Scientist: The starting design is a 73-residue minibinder against NADH dehydrogenase [ubiquinone] 1 alpha subcomplex assembly factor 3, from Liliopsida.

The target sequence is: MVGGGGGGQRVATMLPYLVKTLRKESIRPSNRTLPSLRRTFSLYDQINLIDTVPEDQLRFQWYGDTGFTVNGVKYEGSLLVVENKLMTWVPKTFSEITPESLSVFKILRPVPEILILGCGRHIQPVSPQLRQFIRSTGMKLEAIDSRNASSTYNILSEEGRPVAAALLPYGVAS

The binder sequence is: SIETYLELLIEIAEEAVEEGDKDYIEDVRKAIKYFLKNLNKFNPDNPKSDEEIEEIVEEDAKELLEVIEEALQ

Predicted structure:
Amino acid sequence: MVGGGGGGQRVATMLPYLVKTLRKESIRPSNRTLPSLRRTFSLYDQINLIDTVPEDQLRFQWYGDTGFTVNGVKYEGSLLVVENKLMTWVPKTFSEITPESLSVFKILRPVPEILILGCGRHIQPVSPQLRQFIRSTGMKLEAIDSRNASSTYNILSEEGRPVAAALLPYGVAS
Amino acid sequence: SIETYLELLIEIAEEAVEEGDKDYIEDVRKAIKYFLKNLNKFNPDNPKSDEEIEEIVEEDAKELLEVIEEALQ
């Protein structure tokens, strides 16, 4: 390692090596079937423009006991939504939700305005330690059941609010 | 999606090291260590043994972690 300058560039050059190591473990379905409502058939009618959803904007279409349908693709397990990107989330139960499991939110810049925490089937009391961690990120916390979390994410995201989500599947009792 | 998570972490690490904010870099280090510690939970269909994870950390993630730790000095 020569010199200290360009440390960020050296980090970027490591990405292909790490991705190659992990690539064969990734099982990703295509999400090429993202819904598109962009139909401007009535050039004189603005109502259709209001109904148009951007193709890259994530929208929860269904919530289930073991997963979710997002932009036409079914996902199993817990999900994170960060900067309009969908990722696997490690916790499978509410008790497994720890500050470490949300550590990505400490390093986002800019930080989202609101974190929607989907607690599973029922809202759960968020521990003081977890609540303090989320406060330290600068986000406001909205902890609710995962059914309401999915719909709330859609509403806030479609309103243009900088919202993130960490969701357990609806079937998770605790 | 494991690739998406890793790509996000690497992009942020690049920014943090370039800025030189040691508190920020420390938070990034913790997030990366959490990812590596929980690799099997991020990829449950193809779990790695403890020895395989140690090898990945030592062989493939070593330079990344060294750059981060150097930036924290």

How does it sit?

Colleague: All structures and binding effects here are computed, not measured. The binder has three helices. Its first lies against target M87 and the target's N-terminal stretch, its second reaches target V90, I107 and R109, and its third meets target V11, M14 and T21.

Scientist: What does L8M do in the first helix?

Colleague: Computed binding stays about level, so the starting design remains the current lead. Leucine touches target M87, and the flexible methionine also reaches V82 and V104. The binder moves, however, and its D21 loses a salt bridge to target R109, which may offset the gain.

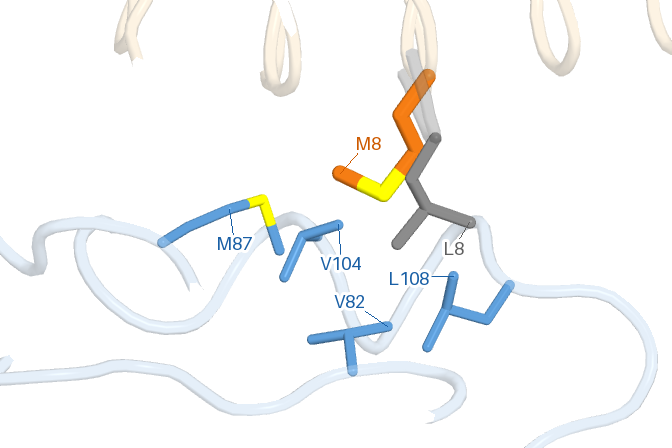
L8M is shown near target V82, M87 and V104, with the old side chain gray, the new one orange and target residues blue. Dashes in these pictures mark polar contacts in a single prediction; only those that persist from model to model count as bonds in the text.

Scientist: And Y34E/L64Q, in the second and third helices?

Colleague: The calculation strongly disfavors it and finds no reliable placement. Binder Y34 had rested against target E100 and S101, and binder L64 against V11 and M14. Putting an acid beside E100 or a polar group on a greasy patch could each be costly.

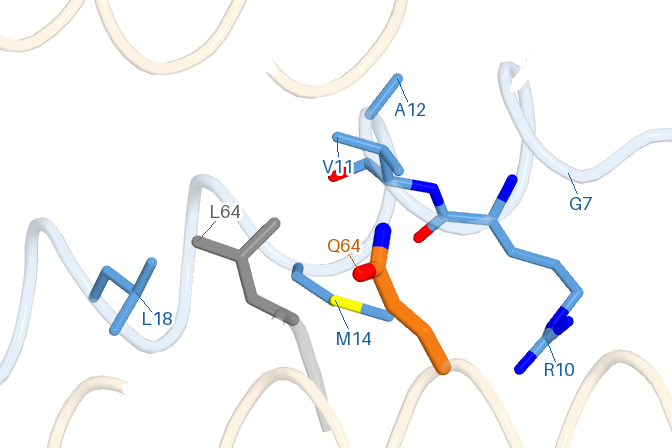
L64Q is overlaid on the earlier pose, near target V11 and M14.

Scientist: What about L8Y?

Colleague: It is predicted to bind more weakly. Tyrosine keeps target M87, adds V82, K85 and L108, and hydrogen-bonds to E83. But the binder is displaced, and its T4 leaves target K85 and M87. The rigid ring may be harder to accommodate than leucine or methionine.

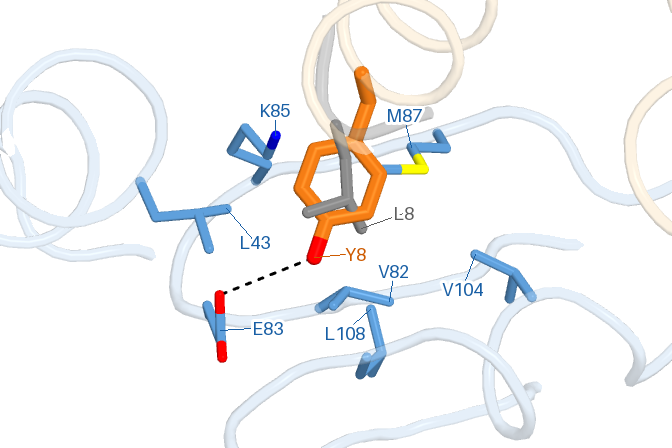
L8Y appears with target V82, E83, K85, M87 and L108.

Scientist: How does N43F fare, in the loop after the second helix?

Colleague: Computed binding drops sharply. The asparagine has no consistent partner on the target, and phenylalanine only grazes target T88, with the binder docked differently. Those contacts don't explain so large a loss.

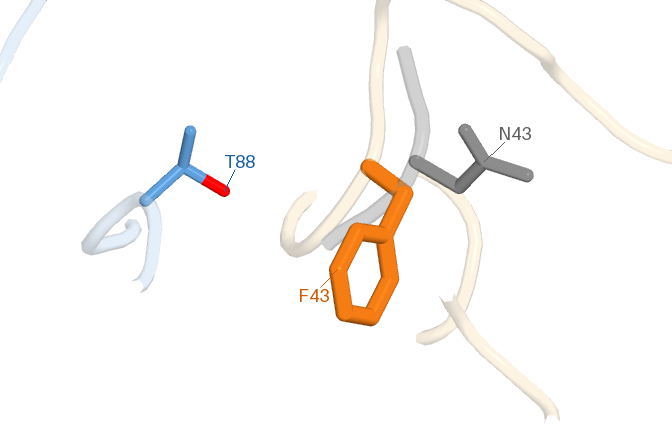
N43F is shown beside target T88.

Scientist: And E14Q, in the first helix?

Colleague: This variant is predicted to bind more tightly and becomes the current lead. Glutamate lay against target G8, V11 and A12. With the binder repositioned, glutamine lightly brushes target F41 and D45. Removing the charge may make it easier to sit near that aspartate, although binder D21 loses its salt bridge to target R109.

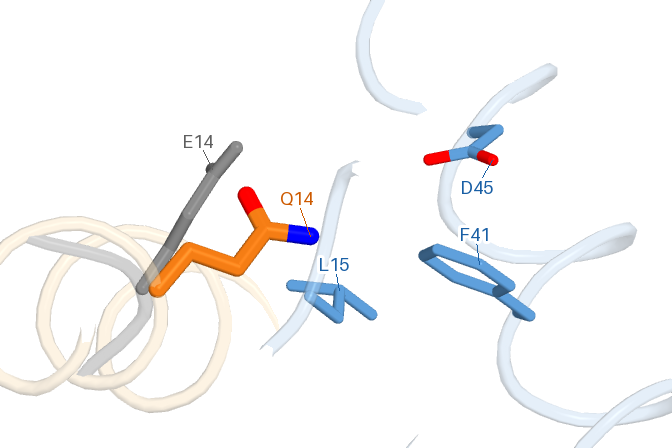
E14Q is drawn with target L15, F41 and D45.

Scientist: What happens when Y24D/Y34W is added to that?

Colleague: It is predicted to destabilize the complex severely, and no trustworthy pose emerges. Binder Y24 had covered target I107 and R109 and hydrogen-bonded to the I107 backbone, a role that a short aspartate probably cannot fill. Tryptophan also brings more bulk where binder Y34 met target E100 and S101, so either mutation could be responsible.

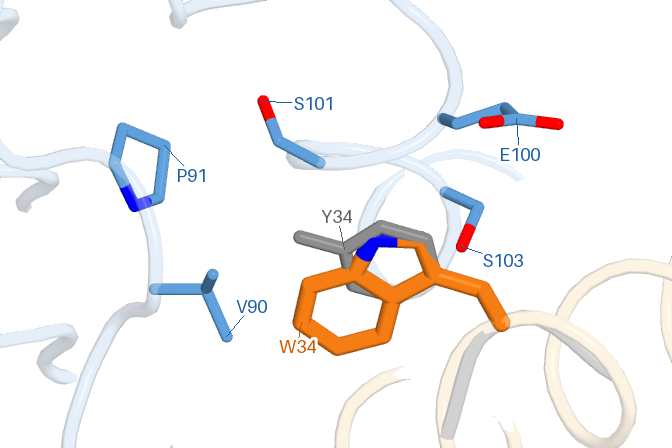
Y34W is overlaid on the earlier pose, near target E100, S101 and S103.

Scientist: And T4I/Y24W?

Colleague: The calculation favors it, and both mutations join E14Q in the current lead. Isoleucine keeps threonine's contacts with target K85 and M87, while tryptophan keeps tyrosine's with target I107 and R109, including the backbone hydrogen bond. The binder adjusts, and its E19 loses a salt bridge to target R109. More nonpolar surface against the same partners may explain the gain, but neither mutation can take the credit alone.

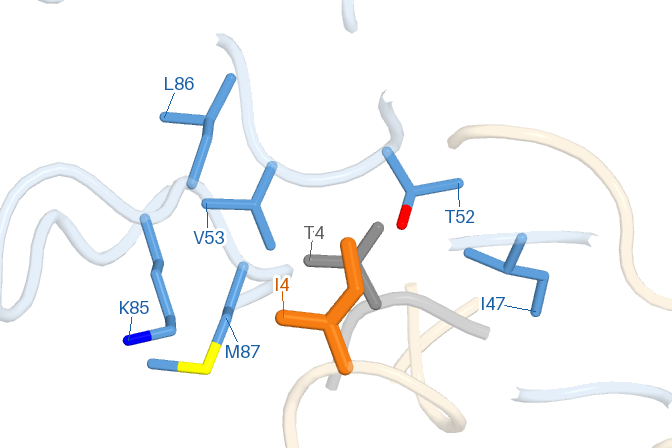
T4I is shown among target I47, K85, L86 and M87.

Scientist: What about L6F/V17I, both in the first helix?

Colleague: Computed binding goes up, making this the current lead. Leucine only skimmed target Y44, whereas phenylalanine rests against it. Valine had no stable contact, whereas isoleucine reaches target L34. As the binder resettles, its E7 also meets target Y44, and its Q14 hydrogen-bonds to the backbone of target L37. Together, the larger side chains seem to seat the helix better on this hydrophobic surface.

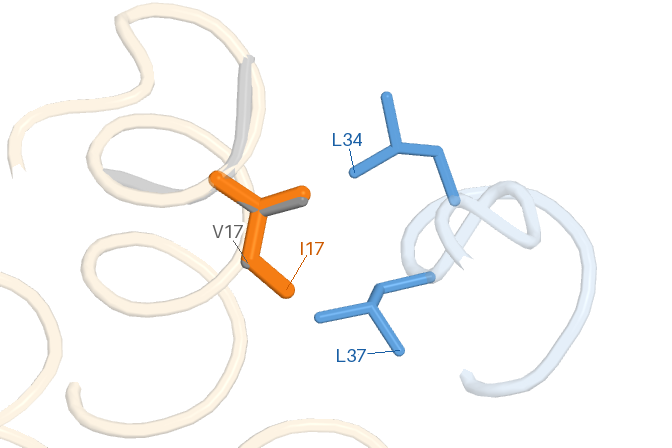
V17I appears beside target L34 and L37.

Scientist: What does D45P do in the binder's loop?

Colleague: It is predicted to weaken binding. The aspartate sat near the like-charged target E76, and proline makes no lasting contact. Losing that repulsion should help, as should a new salt bridge from binder K37 to target E100, so the contacts don't account for the result. Proline may constrain the loop unfavorably.

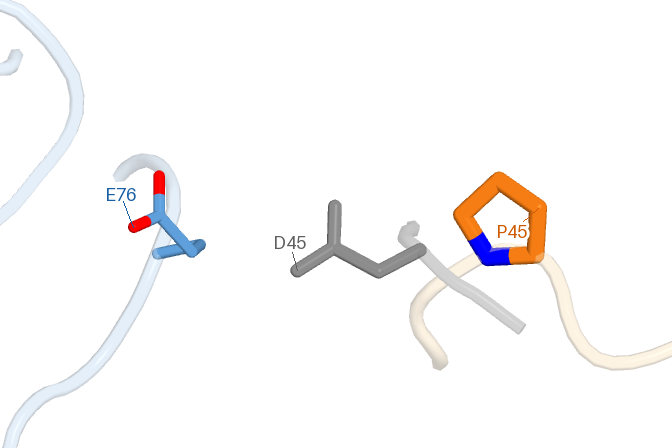
D45P is shown with target E76.

Scientist: And V67I, in the third helix?

Colleague: Predicted binding is essentially unchanged, and the mutation is not kept. Valine touches target L37, and isoleucine adds F41, but binder Q14 stops resting against target R38. That may be an even trade.

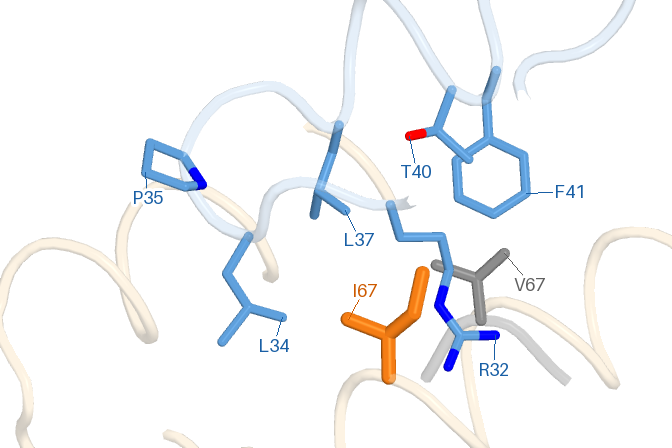
V67I is drawn near target L34, L37 and F41.

Scientist: How about F42M/N43V, where the second helix ends?

Colleague: The calculation shows no clear preference, so the current lead stands. Methionine retains phenylalanine's contact with target V90 and adds T88, while valine, like asparagine, has no regular partner. Small gains elsewhere come with binder I4 leaving target M87. An aromatic ring seems dispensable at binder position 42.

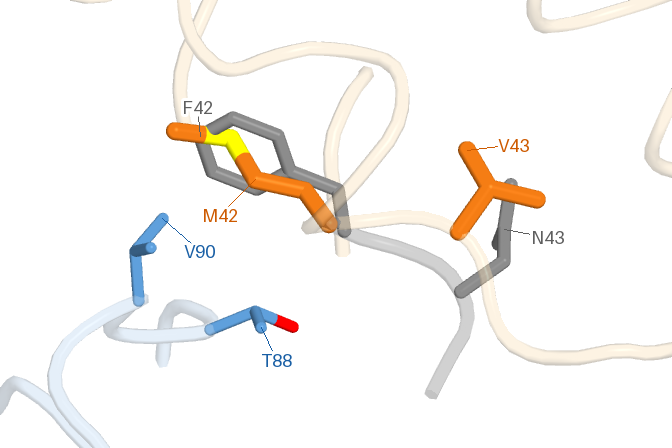
F42M/N43V is shown near target T88 and V90.

Scientist: And A31V/V67I?

Colleague: Computed binding holds roughly steady, and neither is retained. Alanine in the second helix hardly reached target S103 and I107, while valine engages both, plus V104. However, binder position 67 loses target L37, binder D27 loses target K106, and binder I53 loses target P16. Filling one space may loosen the fit elsewhere.

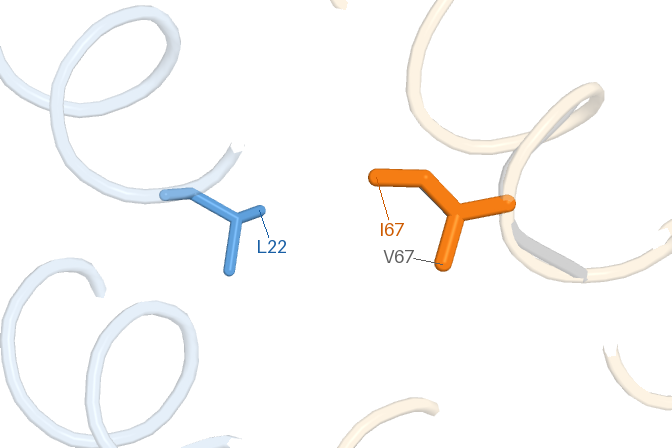
V67I appears with target L22.

Scientist: What about the loop pair N43V/N46D?

Colleague: It is predicted neither to strengthen nor to weaken binding appreciably, and is left out. Neither position consistently touches the target before or after, which fits the result.

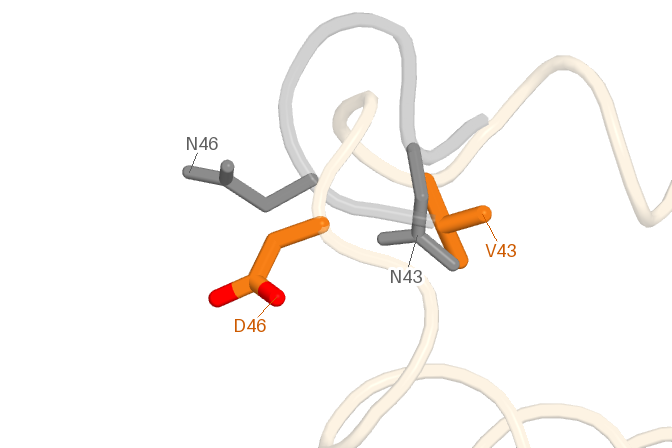
N43V/N46D is shown with no target residue close enough to draw.

Scientist: And I10D/W24F?

Colleague: That variant is predicted to bind far more weakly. Binder I10 nestled against target L37, F41 and Y44, and aspartate gives up all of them. The binder moves, and its F6 and E7 leave target Y44. Phenylalanine still covers target I107 and R109 but lacks tryptophan's hydrogen bond. A charge facing a hydrophobic patch is a plausible cause, though the two effects can't be separated.

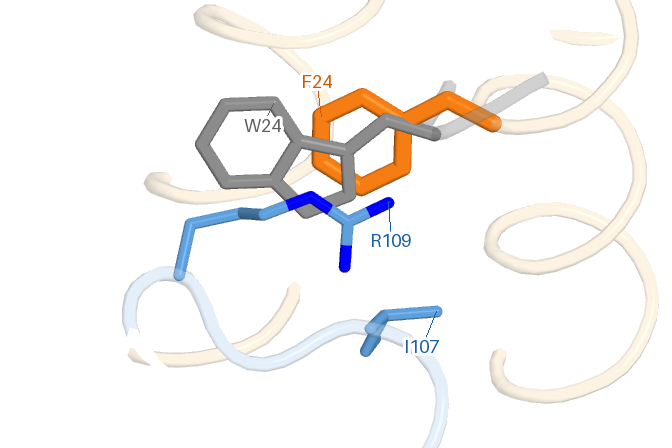
W24F is drawn with target I107 and R109.

Scientist: What does W24D do alone?

Colleague: It is heavily disfavored by the calculation. Aspartate forms a salt bridge with target R109, but loses tryptophan's packing against I107 and R109 and the backbone hydrogen bond. Charge pairing apparently cannot replace a broad ring here.

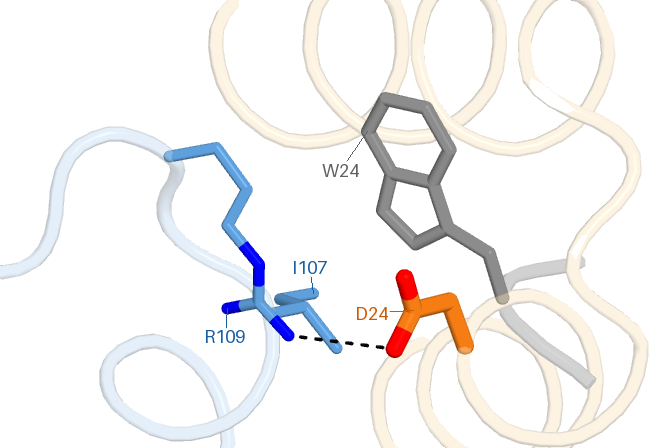
W24D is shown beside target I107 and R109.

Scientist: And D27N/N46D?

Colleague: Computed binding hardly moves, and the current lead stays. In the second helix, asparagine lies against target K106 just as aspartate did, suggesting that the charge matters little. Binder position 46 still has no steady partner.

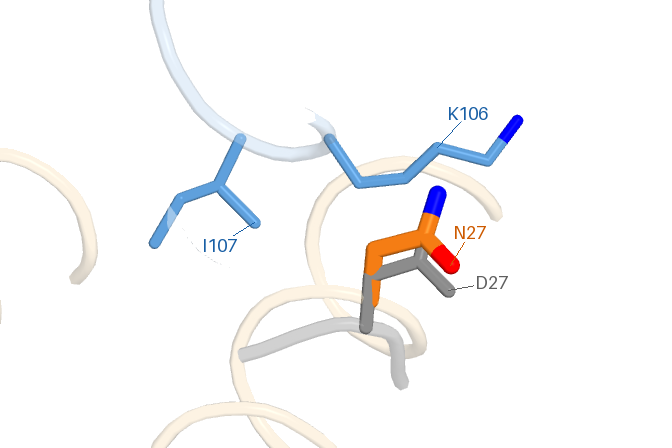
D27N appears near target K106 and I107.

Scientist: Which design comes out best overall?

Colleague: The one carrying T4I/L6F/E14Q/V17I/Y24W. It is predicted to bind much more tightly than the start, with a confidently modelled interface.

Its sequence is: SIEIYFELLIEIAQEAIEEGDKDWIEDVRKAIKYFLKNLNKFNPDNPKSDEEIEEIVEEDAKELLEVIEEALQ

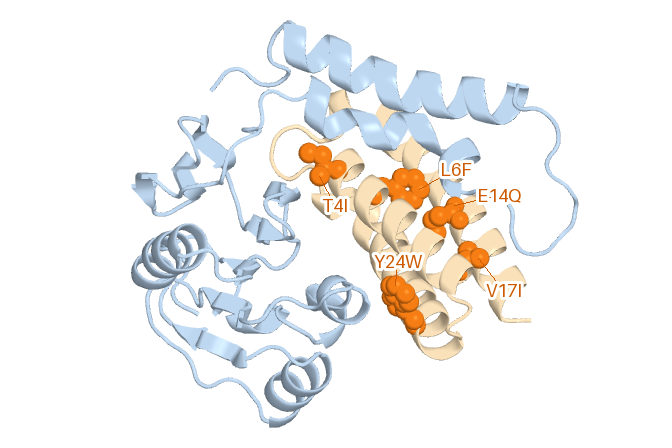
The final complex has the target in pale blue, the binder in pale orange and the changed side chains as orange spheres.

Scientist: So what does this target want from a binder?

Colleague: The predictions favor hydrophobic coverage, supported by backbone hydrogen bonds. Target L34, L37, F41 and Y44 take nonpolar side chains from binder F6, I10, I17, L64 and V67. Beside them, binder position 14 does better with neutral glutamine than glutamate, and in the final model it hydrogen-bonds to the backbone of target L37 and R38. Target M87 is covered by binder I4, Y5 and L8, with leucine or methionine suiting position 8. At target I107 and R109, binder position 24 is best served by a large aromatic that can donate a hydrogen bond, flanked by I12 and V28.

The calculations argue against aspartate at binder position 24, tyrosine at 8, phenylalanine at 43 and proline at 45. Acids at 10 or 34, tryptophan at 34, phenylalanine at 24 and glutamine at 64 are suspect too, though each appears only alongside another mutation. Extra contacts alone are a poor guide, since they often come with losses elsewhere.